A binder for this site on the Kordia intein faces a mixed chemical problem. Leucine, isoleucine and phenylalanine lie among lysines and asparagines, so it must cover greasy surface without stranding charged and polar groups away from water. The binder here was a nanobody of 112 residues. Every structure and outcome below is a computational prediction, and none comes from an assay.

The target, possibly a single domain of the protein: MKKIYLILIFAFSILFSNAQQKKEIVFLFEDGKDALIENTNEYIYAINREHHFRYRKKDDKKTIVNYASIKNNIFTYETFLKLNKGKKFPDFFSEYTFLIYQKKNESSGFLIEVEKIWLVEEKIID

The starting nanobody: EVQLVESGGGLVQAGGSLRLSCVASGITLKDQLLAWYRQPPGNERDWVATIYGNIGSYADSVKGRFTVSRDNAKNTLYLQMNSLEPEDTATYYCWDDENKIWGQGTLVTVSS

Backbone model:
Amino acid sequence: MKKIYLILIFAFSILFSNAQQKKEIVFLFEDGKDALIENTNEYIYAINREHHFRYRKKDDKKTIVNYASIKNNIFTYETFLKLNKGKKFPDFFSEYTFLIYQKKNESSGFLIEVEKIWLVEEKIID
Amino acid sequence: EVQLVESGGGLVQAGGSLRLSCVASGITLKDQLLAWYRQPPGNERDWVATIYGNIGSYADSVKGRFTVSRDNAKNTLYLQMNSLEPEDTATYYCWDDENKIWGQGTLVTVSS
């Protein structure tokens, strides 16, 4: 088994067995529907072109994973909101770790840990 | 016809545990957003927990004590309730967000 799969299995086990860490929410990045802005030190992912998440390049929290291993844990932003509808917006965001899956070929892609950010003006990003 | 039927309620002493079940018929459970609510005597229906896929979300009053889960092979939603308190006394209902249906409810009474 490749080293990549060993790392994936460990991270994936944390997602399913974690009573001691924040639950992980995976968003699928889809070209066109979502947007990506690259700055010098970071990427800004805009889910549905409205909901912004930051990856700081220095954090090095990006792994290669097989799509099949994460496909049953992918949320839309809307379903994530519904999961938490009984909670106080936006406080419940702090209960979760957010990840973005960015496809690279038919069976695999990058799984990228990101941080929710709140922009004052939504028009700044496409 | 889509139906949800709760069971597992009853009388339990404070500090005890119960497991509630919600069995679906007329549909096959997959990845639907499913939830538990409760209605204390003389009060409004309050949200308890929601599950989507394998990820659960909980009201602050039950977090750490209650666990929502699903067994799609049995077409069943579960609520494991531990460290029960008198304030948990209520009729518990399951909810299917896709079909917009409630179960009939199951009564849980927690004695002090």
């Amino acid at each position: 088994m490749k080293k990549i799969y060993l790392i994936l299995i460990f991270a994936f086990s944390i997602l399913f067995s974690n009573a001691q860490q924040k639950k992980e929410i995976v968003f699928l990045f889809e070209d066109g529907k979502d947007a990506l802005i690259e700055n010098t030190n970071e990427y800004i992912y805009a889910i549905n072109r409205e909901h912004h998440f930051r990856y700081r390049k220095k954090d090095d929290k990006k792994t290669i994973v097989n799509y099949a291993s994460i496909k049953n844990n992918i949320f839309t932003y809307e379903t994530f909101l519904k999961l938490n509808k009984g909670k106080k917006f936006p406080d419940f965001f702090s209960e979760y770790t957010f990840l973005i899956y960015q496809k690279k070929n038919e069976s695999s892609g990058f799984l990228i840990e990101v941080e929710k950010i709140w922009l004052v003006e939504e028009k700044i990003i496409d | 016809e889509v139906q949800l039927v709760e069971s597992g309620g009853g009388l339990v002493q404070a500090g005890g545990s119960l497991r509630l079940s919600c069995v679906a018929s007329g549909i096959t459970l997959k990845d639907q957003l499913l939830a538990w609510y409760r209605q204390p005597p003389g009060n409004e229906r309050d949200w308890v927990a929601t599950i989507y896929g394998n990820i659960g979300s909980y009201a602050d009053s039950v977090k750490g004590r209650f666990t929502v889960s699903r067994d799609n092979a049995k077409n069943t939603l579960y609520l494991q309730m531990n460290s029960l308190e008198p304030e948990d006394t209520a009729t518990y209902y399951c909810w299917d967000d896709e079909n917009k249906i409630w179960g009939q409810g199951t009564l849980v009474t927690v004695s002090s």

Residues are numbered sequentially along each chain, not by an antibody scheme. Initially, CDR2 made most of the contacts, with T50, Y52, I55 and S57 spread over a patch around target F75 and L83. Binder L33 in CDR1 and D97 in CDR3 met target K82, while framework W47 lay against target G86 and K87.

The first step was Y52S/G56Y in CDR2, and this form was predicted to perform far worse than the start. Y52 had rested on target F75 and T79, while G56 had grazed target L83. The variant could not be placed reliably. Losing one ring, or forcing another into the space of a glycine, could have been responsible.

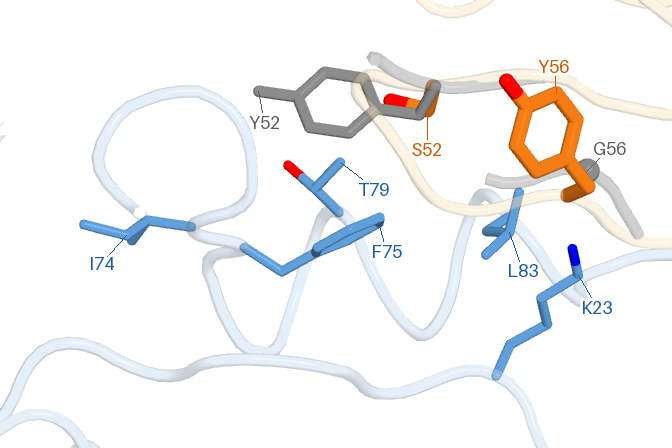
Y52S/G56Y laid onto the earlier pose, with old side chains gray, new ones orange, and target residues including F75, T79 and L83 blue. Throughout, dashed lines are the polar contacts of just the one model drawn; the discussion ignores those that don't recur across predictions.

Y52L/D97E, compared with the starting design, produced much looser predicted binding. No dependable pose remained to show what became of the packing on target F75 and T79, or of the salt bridge to target K82. Both mutations kept some chemistry, but leucine lacks a flat ring and glutamate holds its charge farther out.

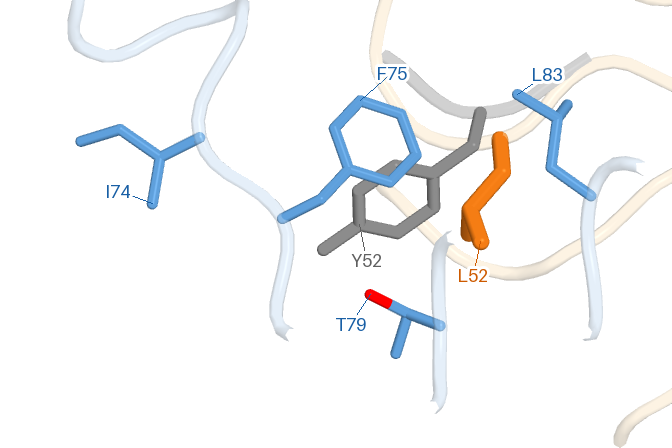
Y52L beside target I74, F75, T79 and L83.

With G53N/Y58F, binding was expected to increase over the start. G53 had had no lasting partner, whereas N53 lay against target N72 and hydrogen-bonded to the backbone of target K71 and I74. Position 58 lost its backbone hydrogen bond to target K87. The new amide seemed the likelier source of the gain, though it was not tested alone. Both mutations were carried forward.

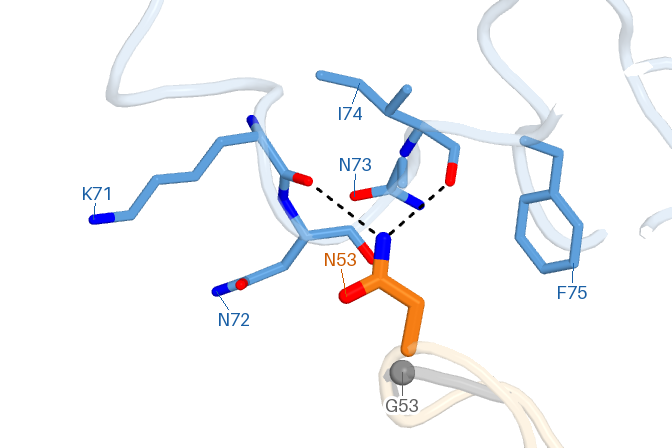
G53N beside the target loop from K71 to F75.

The next step tried N54T/F58D, and modelled binding rose. T54 brushed target N72, where N54 had made no stable contact, and D58 recovered the backbone hydrogen bond to target K87. A carboxylate near that lysine may also have been electrostatically favorable. The pair joined the best design so far.

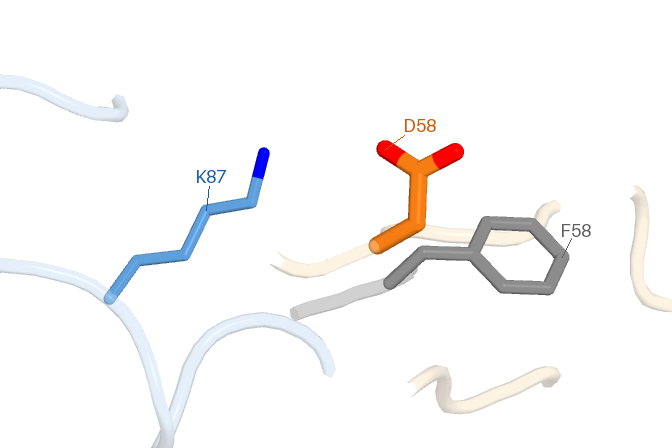
F58D beside target K87.

T54D/D97E was predicted to be binding-neutral. Position 54 gave up its light touch on target N72, while position 97, by then only grazing target K82, formed a salt bridge with target K85. A new ion pair need not bring a net gain, since charges shed water to meet. Neither mutation was kept.

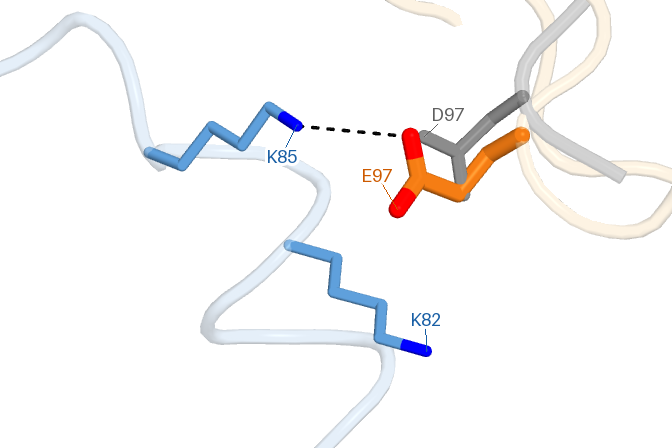
D97E with target K82 and K85.

The G56F/K100D form performed better in the model than the best design so far. Position 56 hydrogen-bonded through its backbone to target K23 both before and after, and position 100 in CDR3 had no persistent contact either way, so the contacts did not explain the gain. Swapping a positive charge for a negative one may have suited this lysine-rich site. Both mutations were retained.

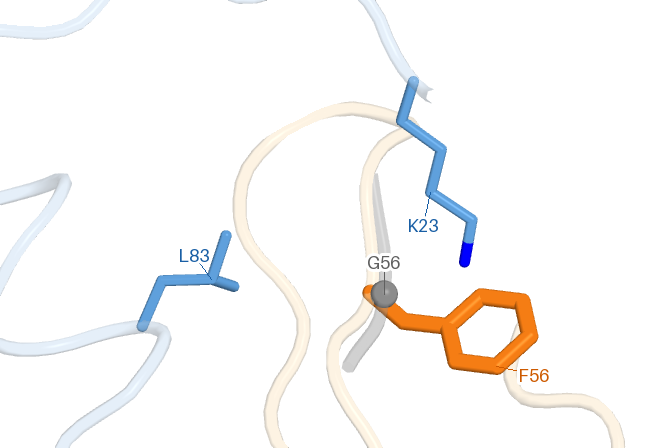
G56F with target K23 and L83.

Y52T/F56D, set against that new best, produced far looser computed binding. The tyrosine had covered target F75 and T79, and the F56 backbone had bonded to target K23. With both rings replaced by small polar groups, the binder had no trustworthy placement, perhaps because too little nonpolar surface remained.

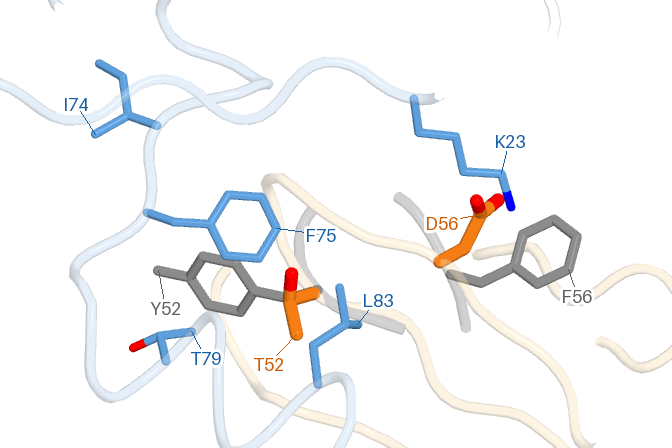
Y52T/F56D laid onto the earlier pose, near target K23, F75 and T79.

For I51V/F56S, binding was expected to decrease relative to the best design so far. V51 skimmed target L83 as isoleucine had. S56 kept the backbone bond to target K23 and added further hydrogen bonding to it, and binder I55 gained packing on target I25. These additions apparently did not repay the trimming of two hydrophobic side chains.

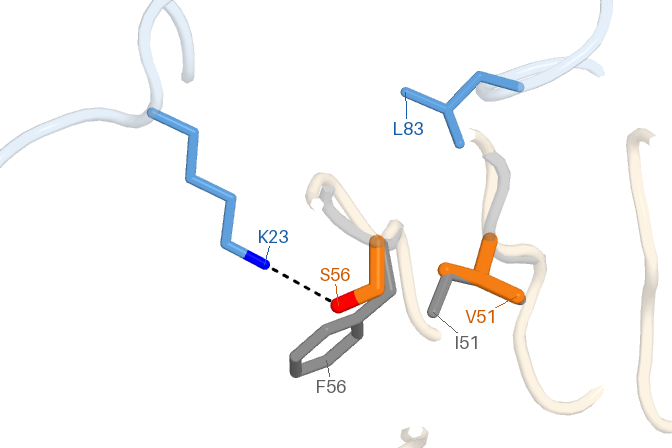
I51V/F56S with target K23 and L83.

Y52W/S57W came next, and predicted binding dropped steeply. Y52 had sat on target F75 and T79, and S57 on target L83, but no convincing pose emerged with the tryptophans. Their large rings may have needed more room than this part of the interface offered.

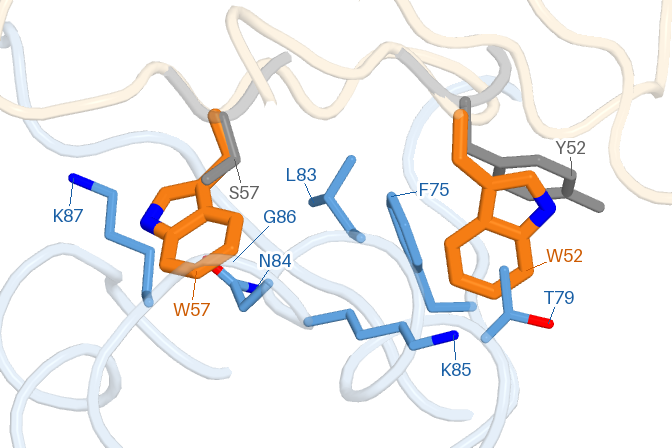
Y52W/S57W laid onto the earlier pose, near target F75, T79 and L83 through K87.

T54S/S57D was a large predicted loss. T54 had only brushed target N72, whereas S57 had lain against target L83, and the variant's position was uncertain. Aspartate was the stronger suspect, because pressing a charge against leucine costs hydration and supplies no ionic partner.

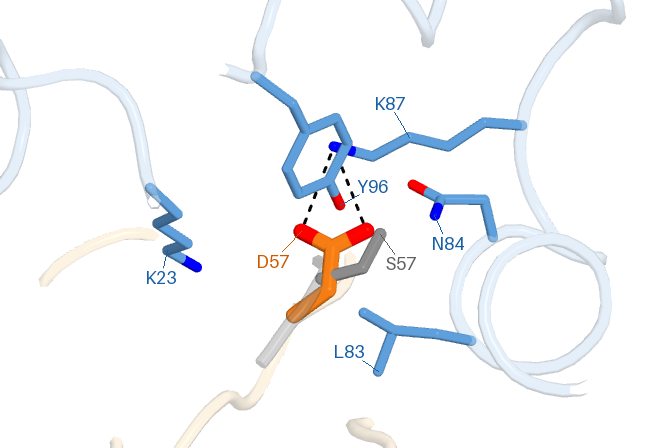
S57D among target K23, L83, N84, K87 and Y96.

The N53L/F56R form was computed to perform far worse than the best design so far. L53 still touched target N72, R56 kept the backbone bond to target K23, and binder I55 gained contact with target L83. The contacts therefore gave no clear cause. Arginine near a lysine, or the loss of a polar amide beside the target loop, may have been costly.

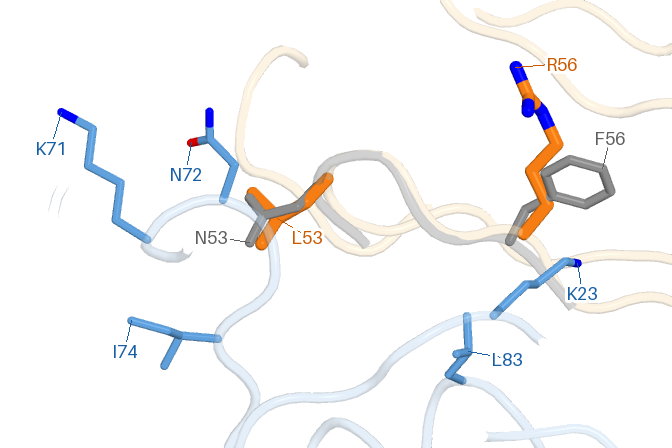
N53L/F56R near target K23, K71, N72 and I74.

T50V/F56L gave much looser modelled binding than the best design so far. V50 still met target L83, but the binder adopted a different pose, in which L56 grazed target N72 and N73 instead of bonding to target K23. Valine is nearly threonine's shape, so the missing hydroxyl at 50 or ring at 56 may have helped to seat the loop.

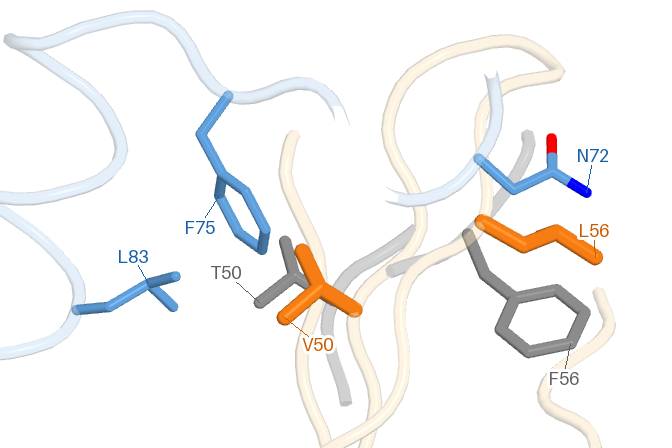
T50V/F56L near target N72, F75 and L83, with the old binder laid onto the new pose.

With Y52T/D97Y, binding was expected to fall sharply. The mutations removed both the ring lying on target F75 and T79 and the carboxylate paired with target K82, and no reliable pose was found. A tyrosine in CDR3 evidently could not make up for those losses.

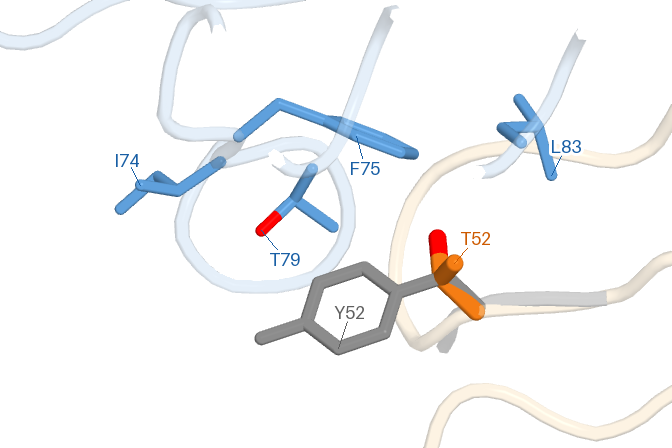
Y52T laid onto the earlier pose, near target I74, F75, T79 and L83.

Another step tried T50L/I55Y, and computed binding dropped a long way. L50 reached target K85 as well as L83. Y55 kept isoleucine's contacts with target K23 and F75, added I25, N73 and L83, and hydrogen-bonded to target N73 and the E24 backbone. However, the pose shifted. Although binder W47 and Y52 found new contacts, W47 left target K87, N53 left target N72, and F56 lost its bond to target K23. The larger side chains seemed to win contacts at their neighbors' expense.

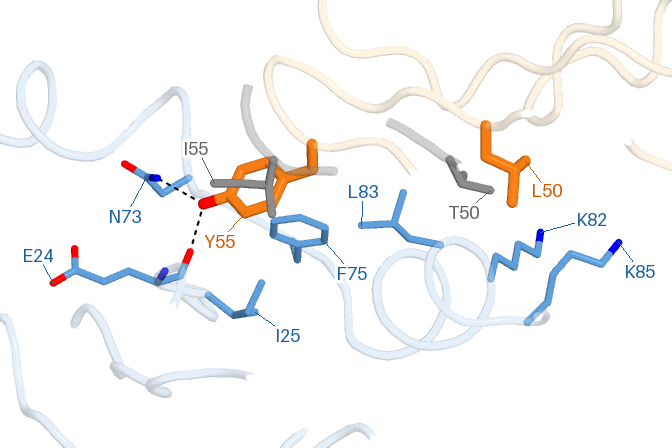
T50L/I55Y near target E24, I25, N73, F75, L83 and K85.

T28S/D58Y was a heavy loss for predicted binding. Position 28 in CDR1 made no sustained contact with either side chain. Y58 only skimmed target K87, without the backbone hydrogen bond or negative charge of D58, which pointed to position 58 as the likelier cause.

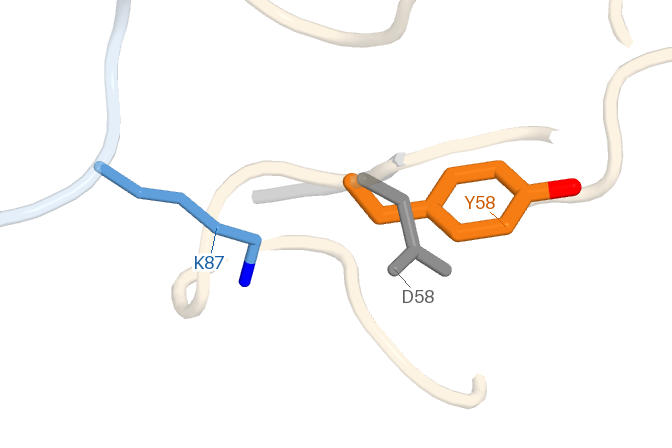
D58Y beside target K87.

The Y52T/S57W form performed far worse in the model than the best design so far. It shrank the side chain on target F75 and T79 while enlarging the one on target L83, and it could not be positioned with confidence. Bulk did not appear to be transferable between these positions.

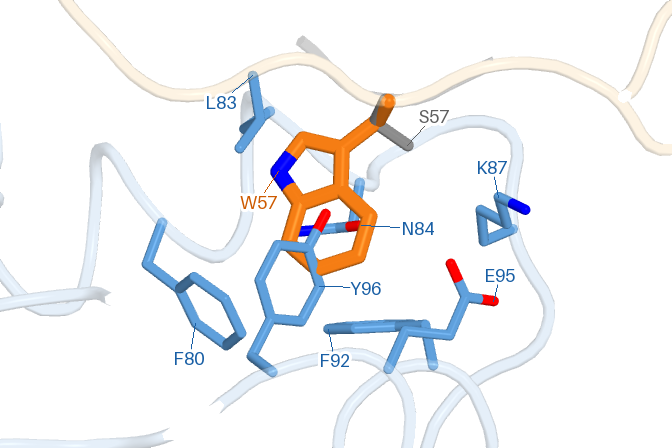
S57W laid onto the earlier pose, near target L83, N84, K87 and Y96.

L33D/I55L produced much weaker predicted binding than the best design so far. D33 still lay against target K82 but formed no salt bridge. L55 kept target K23 and F75 and added I25, while binder N53 reached target F75 and binder D97 paired with target K85. These contacts did not account for the loss. Leucine at 33 may have better suited the lysine's hydrocarbon stem, or isoleucine's branching may have mattered at 55.

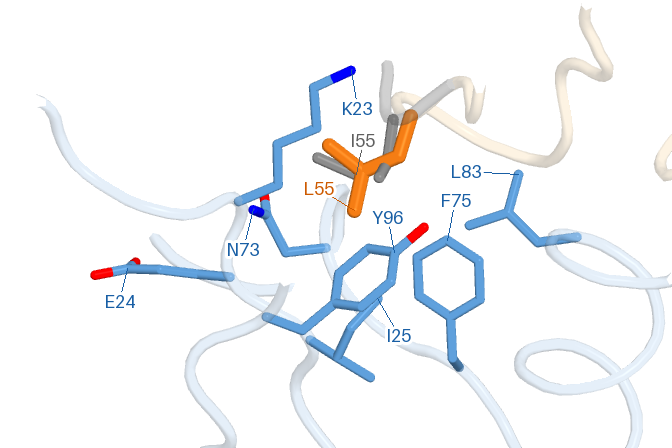
I55L near target K23, I25, F75 and L83.

Once T50I/N53D was introduced, binding was expected to decrease greatly. T50 had rested on target L83 and N53 on target N72, but the variant had no credible pose. Extra bulk at 50 and a new charge beside the target loop were both plausible causes.

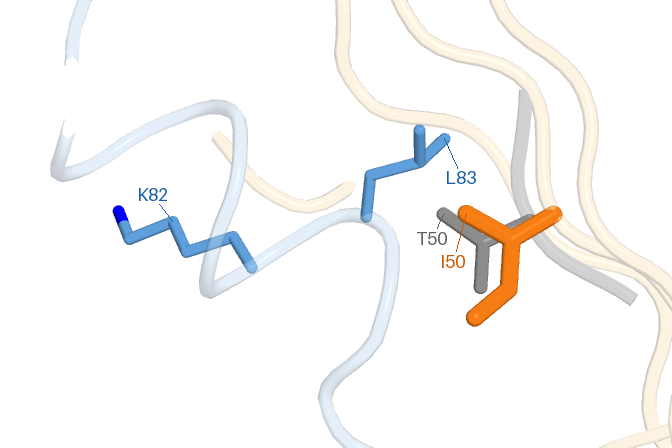
T50I laid onto the earlier pose, beside target K82 and L83.

D58L/D97N was tried, and modelled binding dropped sharply. L58 preserved the backbone hydrogen bond to target K87, while N97 lost the salt bridge to target K82 and barely reached it. Each mutation removed a negative charge near a lysine, suggesting that electrostatics mattered beyond the backbone bond.

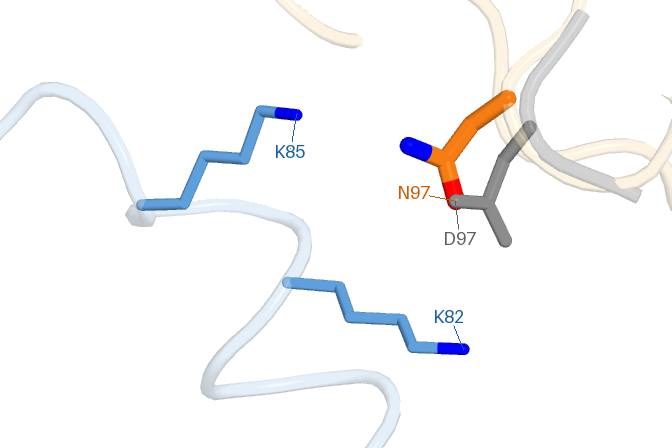
D97N with target K82 and K85.

The best design overall carried G53N/N54T/G56F/Y58D/K100D. It was predicted to bind far better than the start, with a confidently modelled interface.

Its sequence: EVQLVESGGGLVQAGGSLRLSCVASGITLKDQLLAWYRQPPGNERDWVATIYNTIFSDADSVKGRFTVSRDNAKNTLYLQMNSLEPEDTATYYCWDDENDIWGQGTLVTVSS

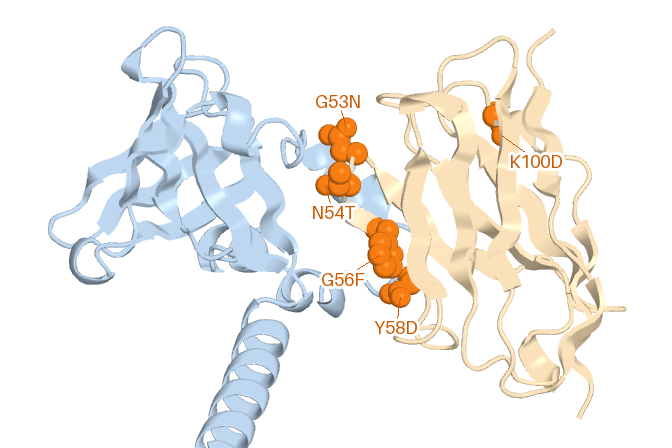
The final complex, with the target pale blue, the binder pale orange, and side chains that differ from the start as orange spheres.

The predictions favored an interface carried by CDR2: tyrosine at 52 on target F75 and T79, isoleucine at 55 on target K23 and F75, and small hydroxyl-bearing residues at 50 and 57 against target L83. Beside these, they favored asparagine at 53 near target N72 and phenylalanine at 56, whose backbone bonded to target K23. Because mutations came in pairs, each individual preference remains an inference.

Around that core, the favored design met the target's lysines with both packing and negative charge. Binder L33 and D97 engaged target K82, while binder W47, the D58 backbone and a salt bridge from D60 held target K87. Binder K63 paired with target E95.

The predictions argued against replacing Y52, enlarging 50 or 57, placing charge against target L83, or removing the acids at 58 and 97. They favored a well-seated CDR2 with an acidic rim over added contacts that disturbed its fit.